# Recognition of an AraC-type domain by an antibody Fv

An arginine on a loop marks this site on the AraC-type arabinose-binding/dimerisation domain of a protein from Actinomycetes. Around it lie further arginines, glutamates and short stretches of strand. Every structure and binding outcome described here is computed rather than measured.

Target sequence: MLIRLDDPPAVANVGVGVHGTTGLRDVFELPDLWQLHLYGYAAELTVGDTTHAIRPGRVSLIPPGARVEYRYRGRSEHLYAHFSAPGRARRAAYP

Starting Fv: VH: QVQLQQSGAELVKPGASVKLSCKASGYTFTDLVIQWVKQRPGQGLEWIGEIQAANGNTNYNQKFKGKATLTVDTSSSTAYMQLSSLTSEDSAVYYCANPFFDDDYWGQGTTLTVSS VL: DVVMTQTPLSLPVSLGDQASISCRSSQSLLGAFGINYLHWYLQKPGQSPKLLIYKGSKRFSGVPDRFSGSGSGTDFTLKISRVEAEDLGVYFCSQDDYLPITFGGGTKLEIK

Co-folded model of the target and the binder:
Amino acid sequence: MLIRLDDPPAVANVGVGVHGTTGLRDVFELPDLWQLHLYGYAAELTVGDTTHAIRPGRVSLIPPGARVEYRYRGRSEHLYAHFSAPGRARRAAYP
Amino acid sequence: QVQLQQSGAELVKPGASVKLSCKASGYTFTDLVIQWVKQRPGQGLEWIGEIQAANGNTNYNQKFKGKATLTVDTSSSTAYMQLSSLTSEDSAVYYCANPFFDDDYWGQGTTLTVSS
Amino acid sequence: DVVMTQTPLSLPVSLGDQASISCRSSQSLLGAFGINYLHWYLQKPGQSPKLLIYKGSKRFSGVPDRFSGSGSGTDFTLKISRVEAEDLGVYFCSQDDYLPITFGGGTKLEIK
């Protein structure tokens, strides 16, 4: 998939996310923002009928409105950035 | 390709400790989540716990806390399980595995016999 | 702990027969996308277990299409449409939605 960045992305949030401490499954959807995650853990990420392996050092780019399910293996920490990408852009839904 | 090579059979006395090894090759060790599974005849499979090779994070079956200690050595691409205070109930075949939907790999098993 | 109850314990068959193995979990294993965190393994004599079916119904790489998994939530079935000699061994169901990971008691598929 080709990605065209005519305008720079507008970053809404950056930080460190910690999950998997109160439950091993979470479902997420950000209706208006892209999500970039850099993982420090092993887990599973499901989008639709496809499950993807999460491993330390891998990244994902999740488009706005995508509903995803994470299956953690305990305390799971990642770096994230949430952003909007105004202008013309074409993106792969998954990493 | 990917191989999990386990250490050889052990014959030990009750009350002792043993350290079993699981050496990975043909794969990036830090991508693995090494799980340990106990199998006794007639008892089926029991999950002991797991260790994420990249960060050393562990999860234990509560039944095996105090019995099993999981570690990794990334420089040798080897996972270890130490079993302490051995009794005859610890006699079993022990597997290490990375049993995932896209990369299902199991070691050949290590037979542990605890006998006076 | 999630209890996995597997039936039958022993399943004698003739080659070419259909075989059916049941697995019931004490908790629902159903995720948000209809994905079930239930897996089937085959342990052939003298070998380690190998993944056969994952997420309830998906065949692992290299697994013949005579193997199928079905069911959802708490009730799951593994079917073999035409049993071959290489299919003999012990079948285990397993869940990994909850820790500790737990297994069914096993079903030994053997020749009558």
């Amino acid at each position: 998939m080709l990605i065209r960045l005519d305008d720079p992305p507008a970053v809404a949030n950056v930080g460190v996310g910690v999950h998997g401490t109160t439950g091993l499954r979470d479902v997420f959807e950000l209706p208006d923002l892209w999500q970039l995650h850099l993982y420090g853990y092993a887990a599973e990420l499901t989008v639709g009928d496809t499950t993807h392996a999460i491993r330390p050092g891998r990244v994902s780019l999740i488009p706005p409105g995508a509903r995803v399910e994470y299956r953690y293996r305990g305390r799971s920490e990642h770096l994230y950035a949430h952003f909007s990408a105004p202008g013309r852009a074409r993106r792969a839904a998954y990493p | 390709q990917v191989q999990l090579q386990q250490s050889g059979a052990e014959l030990v006395k009750p009350g002792a400790s043993v350290k079993l090894s699981c050496k990975a090759s043909g794969y990036t060790f830090t991508d693995l989540v090494i799980q340990w599974v106990k199998q006794r005849p007639g008892q089926g499979l029991e999950w002991i716990g797991e260790i994420q090779a990249a960060n050393g994070n562990t999860n234990y079956n509560q039944k095996f806390k105090g019995k099993a200690t999981l570690t990794v050595d990334t420089s040798s691409s080897t996972a270890y399980m130490q079993l302490s205070s051995l009794t005859s109930e610890d006699s079993a075949v022990y597997y290490c595995a990375n049993p995932f939907f896209d990369d299902d790999y199991w070691g050949q098993g290590t037979t542990l016999t605890v006998s006076s | 702990d999630v209890v996995m109850t597997q039936t039958p314990l022993s399943l004698p068959v003739s080659l070419g027969d259909q075989a059916s193995i049941s697995c019931r979990s004490s908790q629902s294993l159903l995720g948000a996308f209809g994905i079930n965190y239930l897996h089937w393994y085959l342990q052939k004599p003298g070998q380690s277990p190998k993944l056969l079916i994952y997420k309830g119904s998906k065949r692992f790489s290299g697994v013949p299409d005579r193997f199928s998994g079905s069911g959802s939530g708490t009730d799951f079935t593994l079917k073999i449409s035409r049993v071959e000699a290489e299919d003999l061994g012990v079948y285990f169901c397993s869940q990994d939605d909850y820790l500790p990971i737990t297994f069914g008691g096993g079903t030994k598929l053997e020749i009558k």

Binder residues carry the prefix VH or VL and are numbered sequentially along each chain, not by an antibody scheme. Residues without a prefix belong to the target. Each mutant is compared with the parent sequence, the best design up to that point.

1. VH L32D puts a charge in CDR-H1, where the leucine makes no lasting contact with the target. Compared with the parent sequence, the mutant shows essentially no change in predicted affinity, and the leucine stays. The aspartate finds no partner either, which probably explains the indifference despite some contact shifts elsewhere.

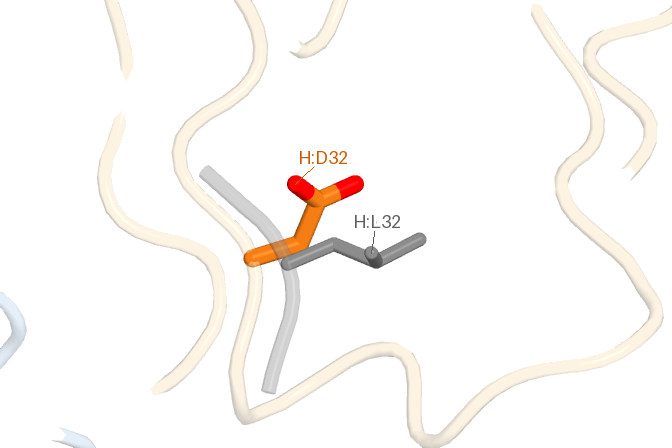
VH L32D, with no target residue near enough to draw; close-ups show the old side chain in gray, the new in orange and target residues in blue. In every panel, a dashed line is a polar contact in that particular model; the discussion ignores those that don't recur across predictions.

2. VH E50Q neutralises a CDR-H2 glutamate that forms a salt bridge with R73. With this change, modelled binding strengthens, and the mutant becomes the parent sequence. The glutamine hydrogen-bonds to the R73 backbone, while VH P99 gains a backbone bond to R73 and VH Q52 bonds to the R75 backbone. An amide can donate hydrogen bonds as well as accept them, and may suit this loop better than a carboxylate.

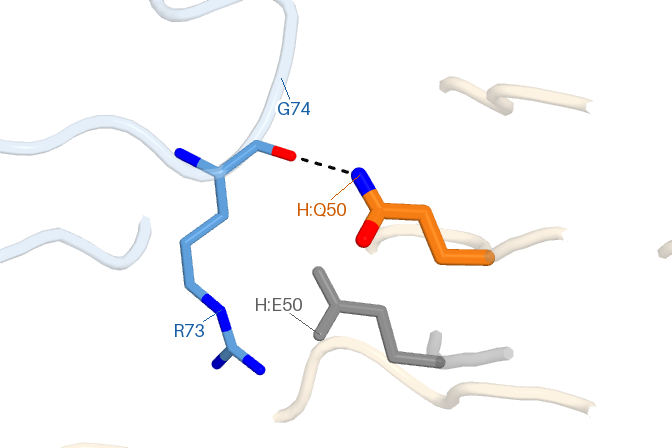
VH E50Q with target R73 and G74.

3. VL F33Y adds a hydroxyl to a CDR-L1 ring lying against T46, V47, G48, R67, V68 and E69. The mutant is predicted to be less able to bind and is set aside. The tyrosine retains only R67 and E69, suggesting that the hydroxyl keeps the ring from settling across the strands.

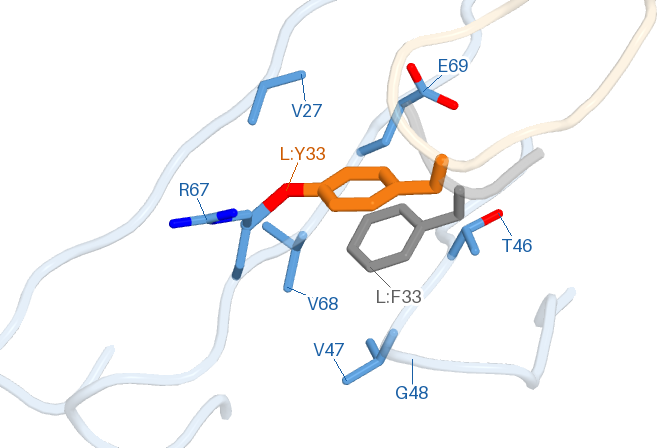
VL F33Y with target T46 to G48 and R67 to E69.

4. VL K55D reverses the charge of a CDR-L2 lysine paired with E44. Predicted engagement of the target wanes, so the lysine is kept. The aspartate pairs with R71 instead, and VL D96 loses its salt bridge and backbone hydrogen bond to that arginine. The new pair apparently displaces an existing one while leaving E44 without its lysine.

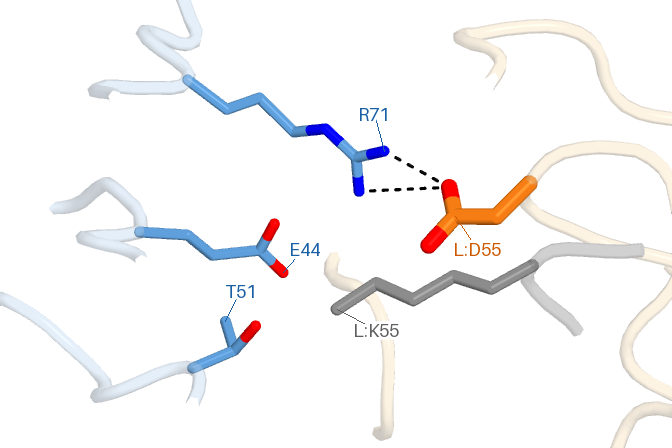
VL K55D with target E44, T51 and R71.

5. VH V33N makes polar a CDR-H1 side chain that rests against R73. Relative to the parent sequence, the mutant shows a predicted loss of affinity and is dropped. The asparagine still touches R73, and VL D96 gains a salt bridge to it, but VH F100 loses contact with that arginine. A small nonpolar neighbour may better preserve the packing there.

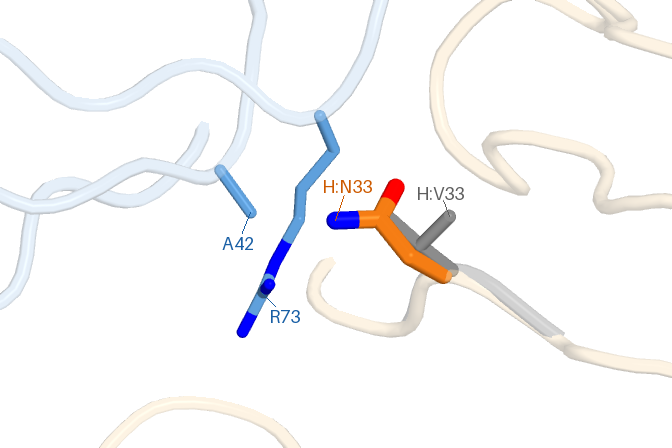
VH V33N with target A42 and R73.

6. VL K55I replaces the lysine that pairs with E44 by a branched hydrocarbon. Binding is expected to weaken, and the lysine again stays. The isoleucine makes no stable contact, and CDR-H3 loses contacts with A43, A53 and R73. Both acidic and nonpolar replacements give up the E44 salt bridge, so positive charge is probably what this position supplies.

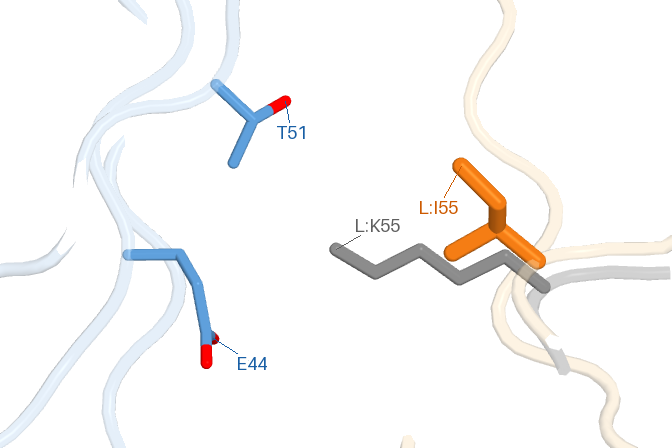
VL K55I with target E44 and T51.

7. VH F100L removes a CDR-H3 ring that touches A42, A43, A53, R55 and R73. The mutant is predicted to bind about as well, and the parent sequence stands. The leucine merely grazes R55, while VH N57 gains a hydrogen bond to the R75 backbone. That bond may compensate, but the contacts do not clearly explain why so much packing is dispensable.

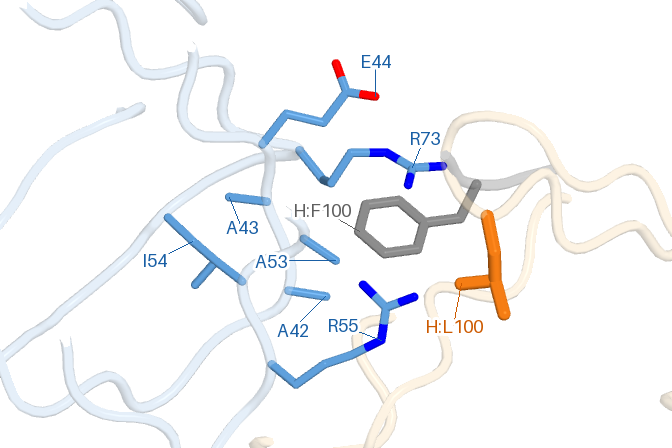
VH F100L with target A42, A43, A53, R55 and R73.

8. VH N57G deletes a CDR-H2 side chain that only brushes R75. Modelled engagement declines, and the asparagine is retained. The glycine has no lasting target contact, and VL D96 loses its backbone hydrogen bond to R71. So light an original contact hardly accounts for the result; glycine may also make the loop more flexible.

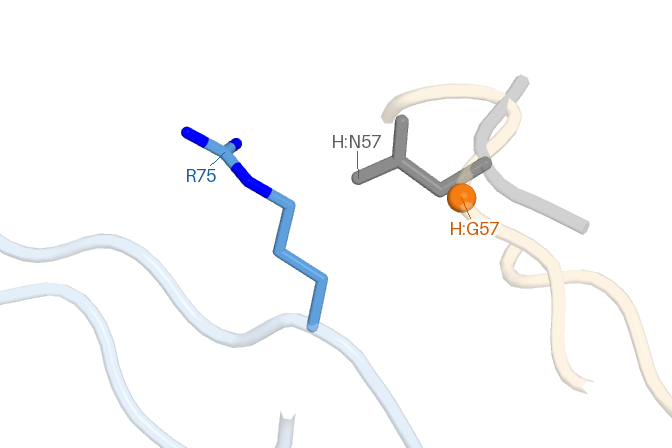
VH N57G with target R75.

9. VL D97H replaces a CDR-L3 aspartate that lies against R25 and forms a salt bridge with it. Against the parent sequence, the mutant shows a large loss of predicted affinity and is discarded. It cannot be placed on the target reliably, so no new contacts can be described. Histidine is bulkier and lacks the negative charge, which suggests that the R25 pair anchors the complex.

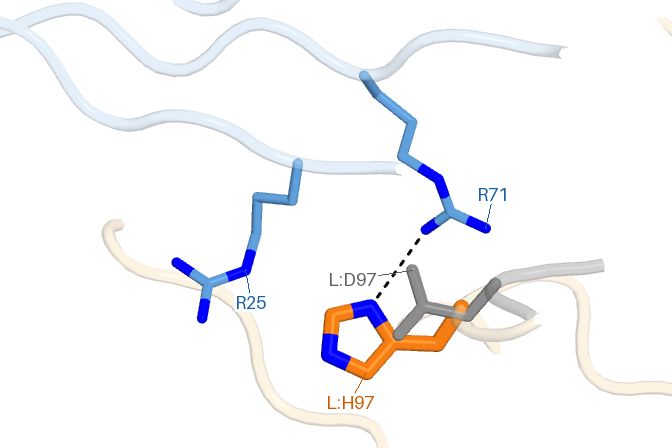
VL D97H with target R25 and R71.

10. VL I101D introduces an acid in CDR-L3, where the isoleucine has no persistent target contact. With this change, binding is expected to strengthen, and the mutant becomes the parent sequence. The aspartate forms a salt bridge with R73, VH Q50 adds a hydrogen bond and packing to that arginine, and VH N57 bonds to the R75 backbone. Although VH V33 and VH P99 release R73, it now has both a charged partner and a backbone partner, the likely source of the gain.

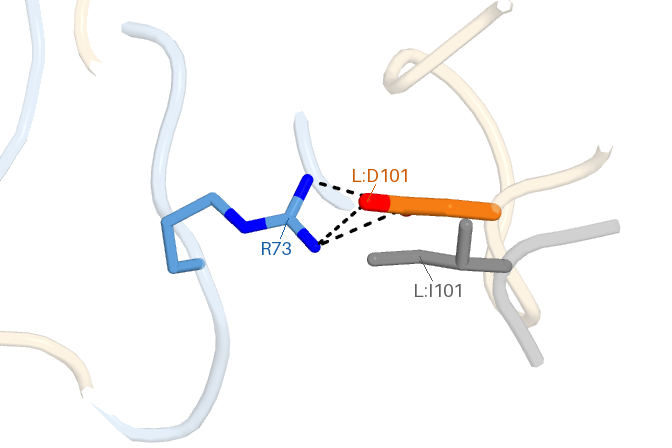
VL I101D with target R73.

11. VH Q50E restores the original glutamate in place of the glutamine that packs against R73 and hydrogen-bonds to its side chain and backbone. The mutant is predicted to bind less well, so the glutamine stays. A salt bridge replaces those contacts, and VH Q52 trades the R75 backbone for that of A42. Glutamine is thus preferred with or without VL D101, probably for its hold on the loop backbone.

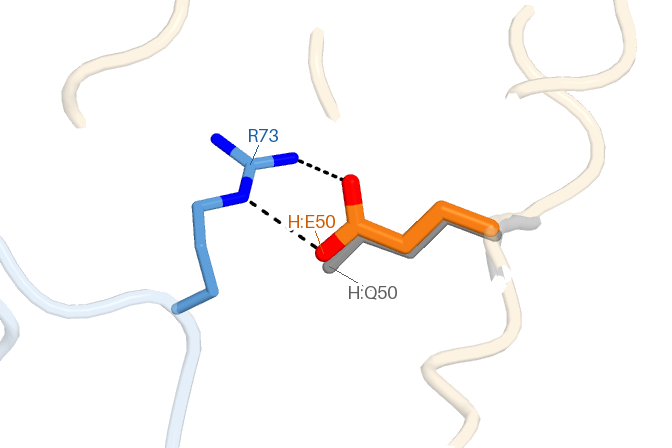
VH Q50E with target R73, the old binder laid onto the new pose.

12. VL G31W places a large ring in CDR-L1, where the glycine scarcely reaches R25 and E69. Computed engagement falls, and the change is not kept. The tryptophan lies against R25, V27 and E69 and hydrogen-bonds to E69. These added contacts do not explain the loss, though fitting such bulk may strain the loop.

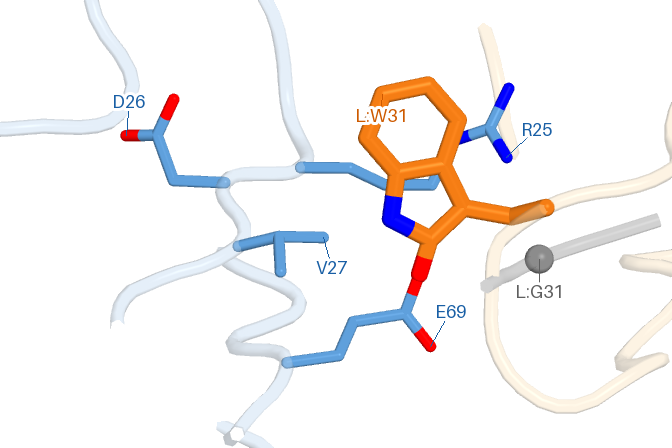
VL G31W with target R25, D26, V27 and E69.

13. VL G31S gives the same glycine, at the fringe of R25 and E69, a small hydroxyl side chain. Compared with the parent sequence, the mutant gains predicted affinity and takes its place. The serine touches R25 and hydrogen-bonds to E69. VL F33 gains packing against V27 and a backbone bond to E69, while VL Y37 gives up its bond to that glutamate. Serine seems to supply a donor without crowding the loop.

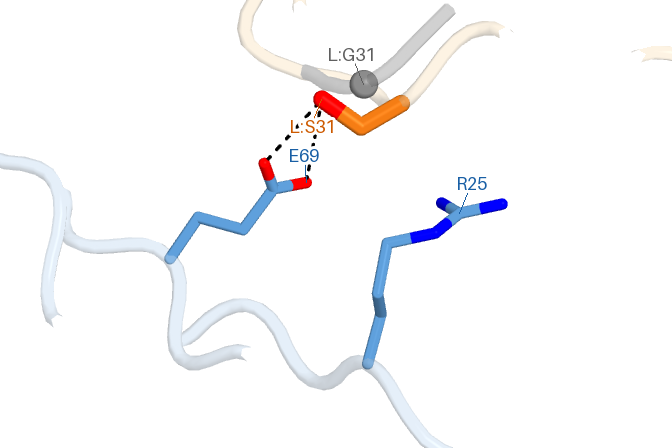
VL G31S with target R25 and E69.

14. VL S31H enlarges the serine that touches R25 and bonds to E69. Binding is expected to weaken, and the serine is retained. The histidine keeps both interactions and also packs against E69, but VL F33 loses its V27 contact and its backbone bond to E69. As with tryptophan, the hydrogen bond alone is not enough, so size probably matters.

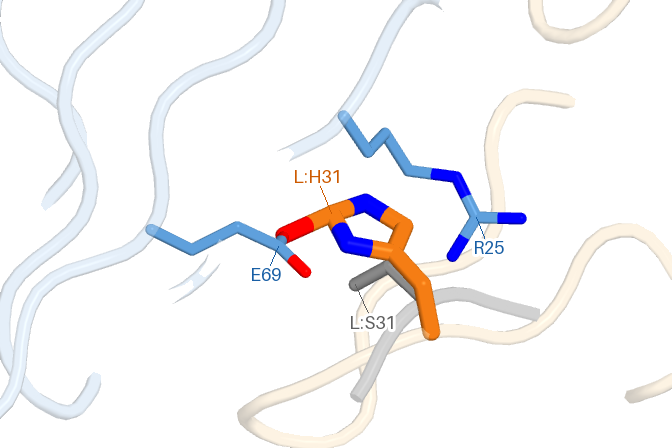
VL S31H with target R25 and E69.

15. VH V33R puts a long cation in place of a valine that now just grazes A42. The mutant is predicted to be less able to bind and is set aside. The arginine lies against R73, VH Q50 loses a hydrogen bond to R73, and VH Q52 and VH N57 release the R75 backbone. Like asparagine, it appears to disturb the arrangement around R73, here perhaps with added charge repulsion.

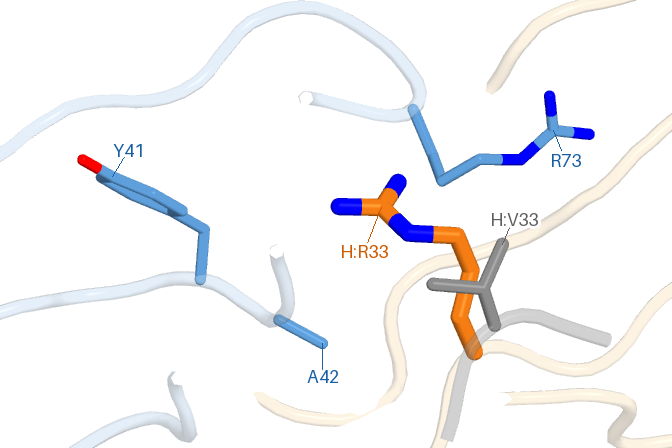
VH V33R with target Y41, A42 and R73.

16. VH D31V removes a CDR-H1 acid that rests against R55. Predicted engagement wanes, so the aspartate stays. The valine touches both R55 and P56, but VH F100 loses contact with R73. A negative charge beside R55 may help even without a salt bridge.

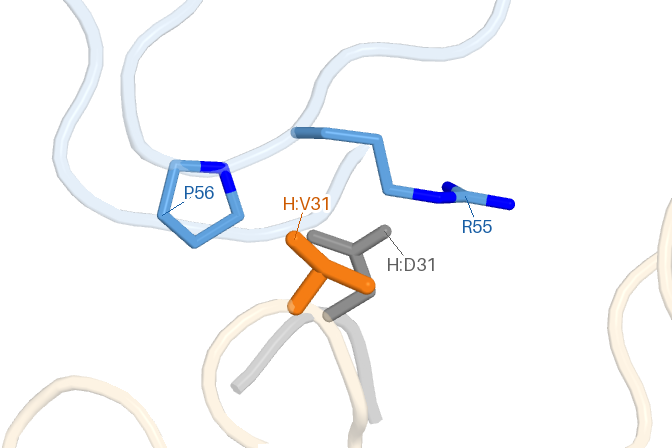
VH D31V with target R55 and P56.

17. VL F33N substitutes a small amide for the ring that covers V27, T46, R67, V68 and E69 and whose backbone bonds to E69. Relative to the parent sequence, the mutant loses predicted affinity and is dropped. The asparagine hydrogen-bonds to R67 but leaves T46 and V68, and the backbone bonds from VL residues 32 and 33 to E69 disappear. Together with the tyrosine mutant, this suggests a preference for a wholly nonpolar ring.

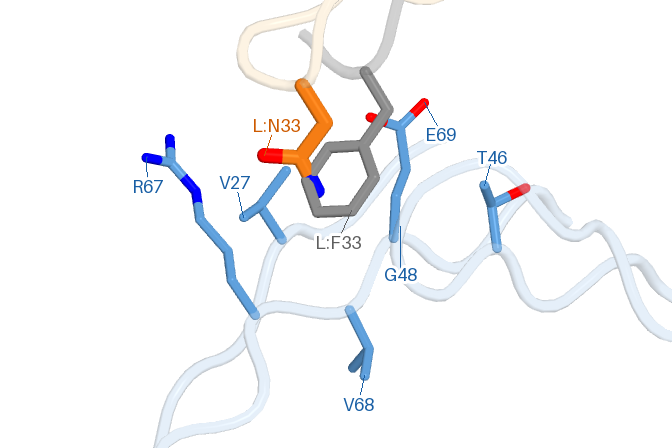
VL F33N with target V27, T46, R67, V68 and E69.

The best design combines VH E50Q, VL I101D and VL G31S. It is predicted to bind far better than the starting Fv, and its interface is modelled with confidence.

Final Fv: VH: QVQLQQSGAELVKPGASVKLSCKASGYTFTDLVIQWVKQRPGQGLEWIGQIQAANGNTNYNQKFKGKATLTVDTSSSTAYMQLSSLTSEDSAVYYCANPFFDDDYWGQGTTLTVSS VL: DVVMTQTPLSLPVSLGDQASISCRSSQSLLSAFGINYLHWYLQKPGQSPKLLIYKGSKRFSGVPDRFSGSGSGTDFTLKISRVEAEDLGVYFCSQDDYLPDTFGGGTKLEIK

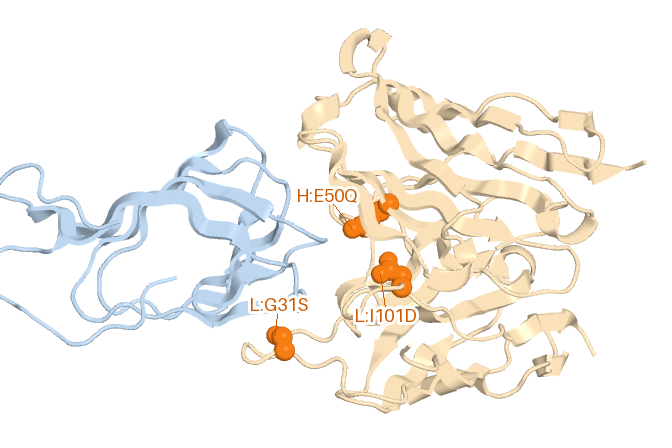
The final complex, with the target in pale blue, the binder in pale orange and the side chains that differ from the start as orange spheres.

The predictions favor a binder that meets the target's charges from particular positions: an aspartate at VL 97 for R25, apparently the most sensitive pairing, another at VL 101 for R73, and a lysine at VL 55 for E44. VL D96 pairs with R71, though it is never varied, and aspartate is preferred to valine at VH 31 beside R55. The backbone of the R73 to R75 loop is served by neutral amides at VH 50, 52 and 57. The strand surface around T46, V68 and E69 favors phenylalanine at VL 33, supported by a small hydrogen-bond donor at VL 31.

The predictions argue against an acid at VH 50, bulky rings at VL 31, polar replacements at VH 33 or VL 33, glycine at VH 57, and loss of the charge at VL 55 or VL 97. VH 32 and VH 100 tolerate the changes tried. Throughout, how a side chain fits with its neighbours seems to matter more than how much of the target it touches.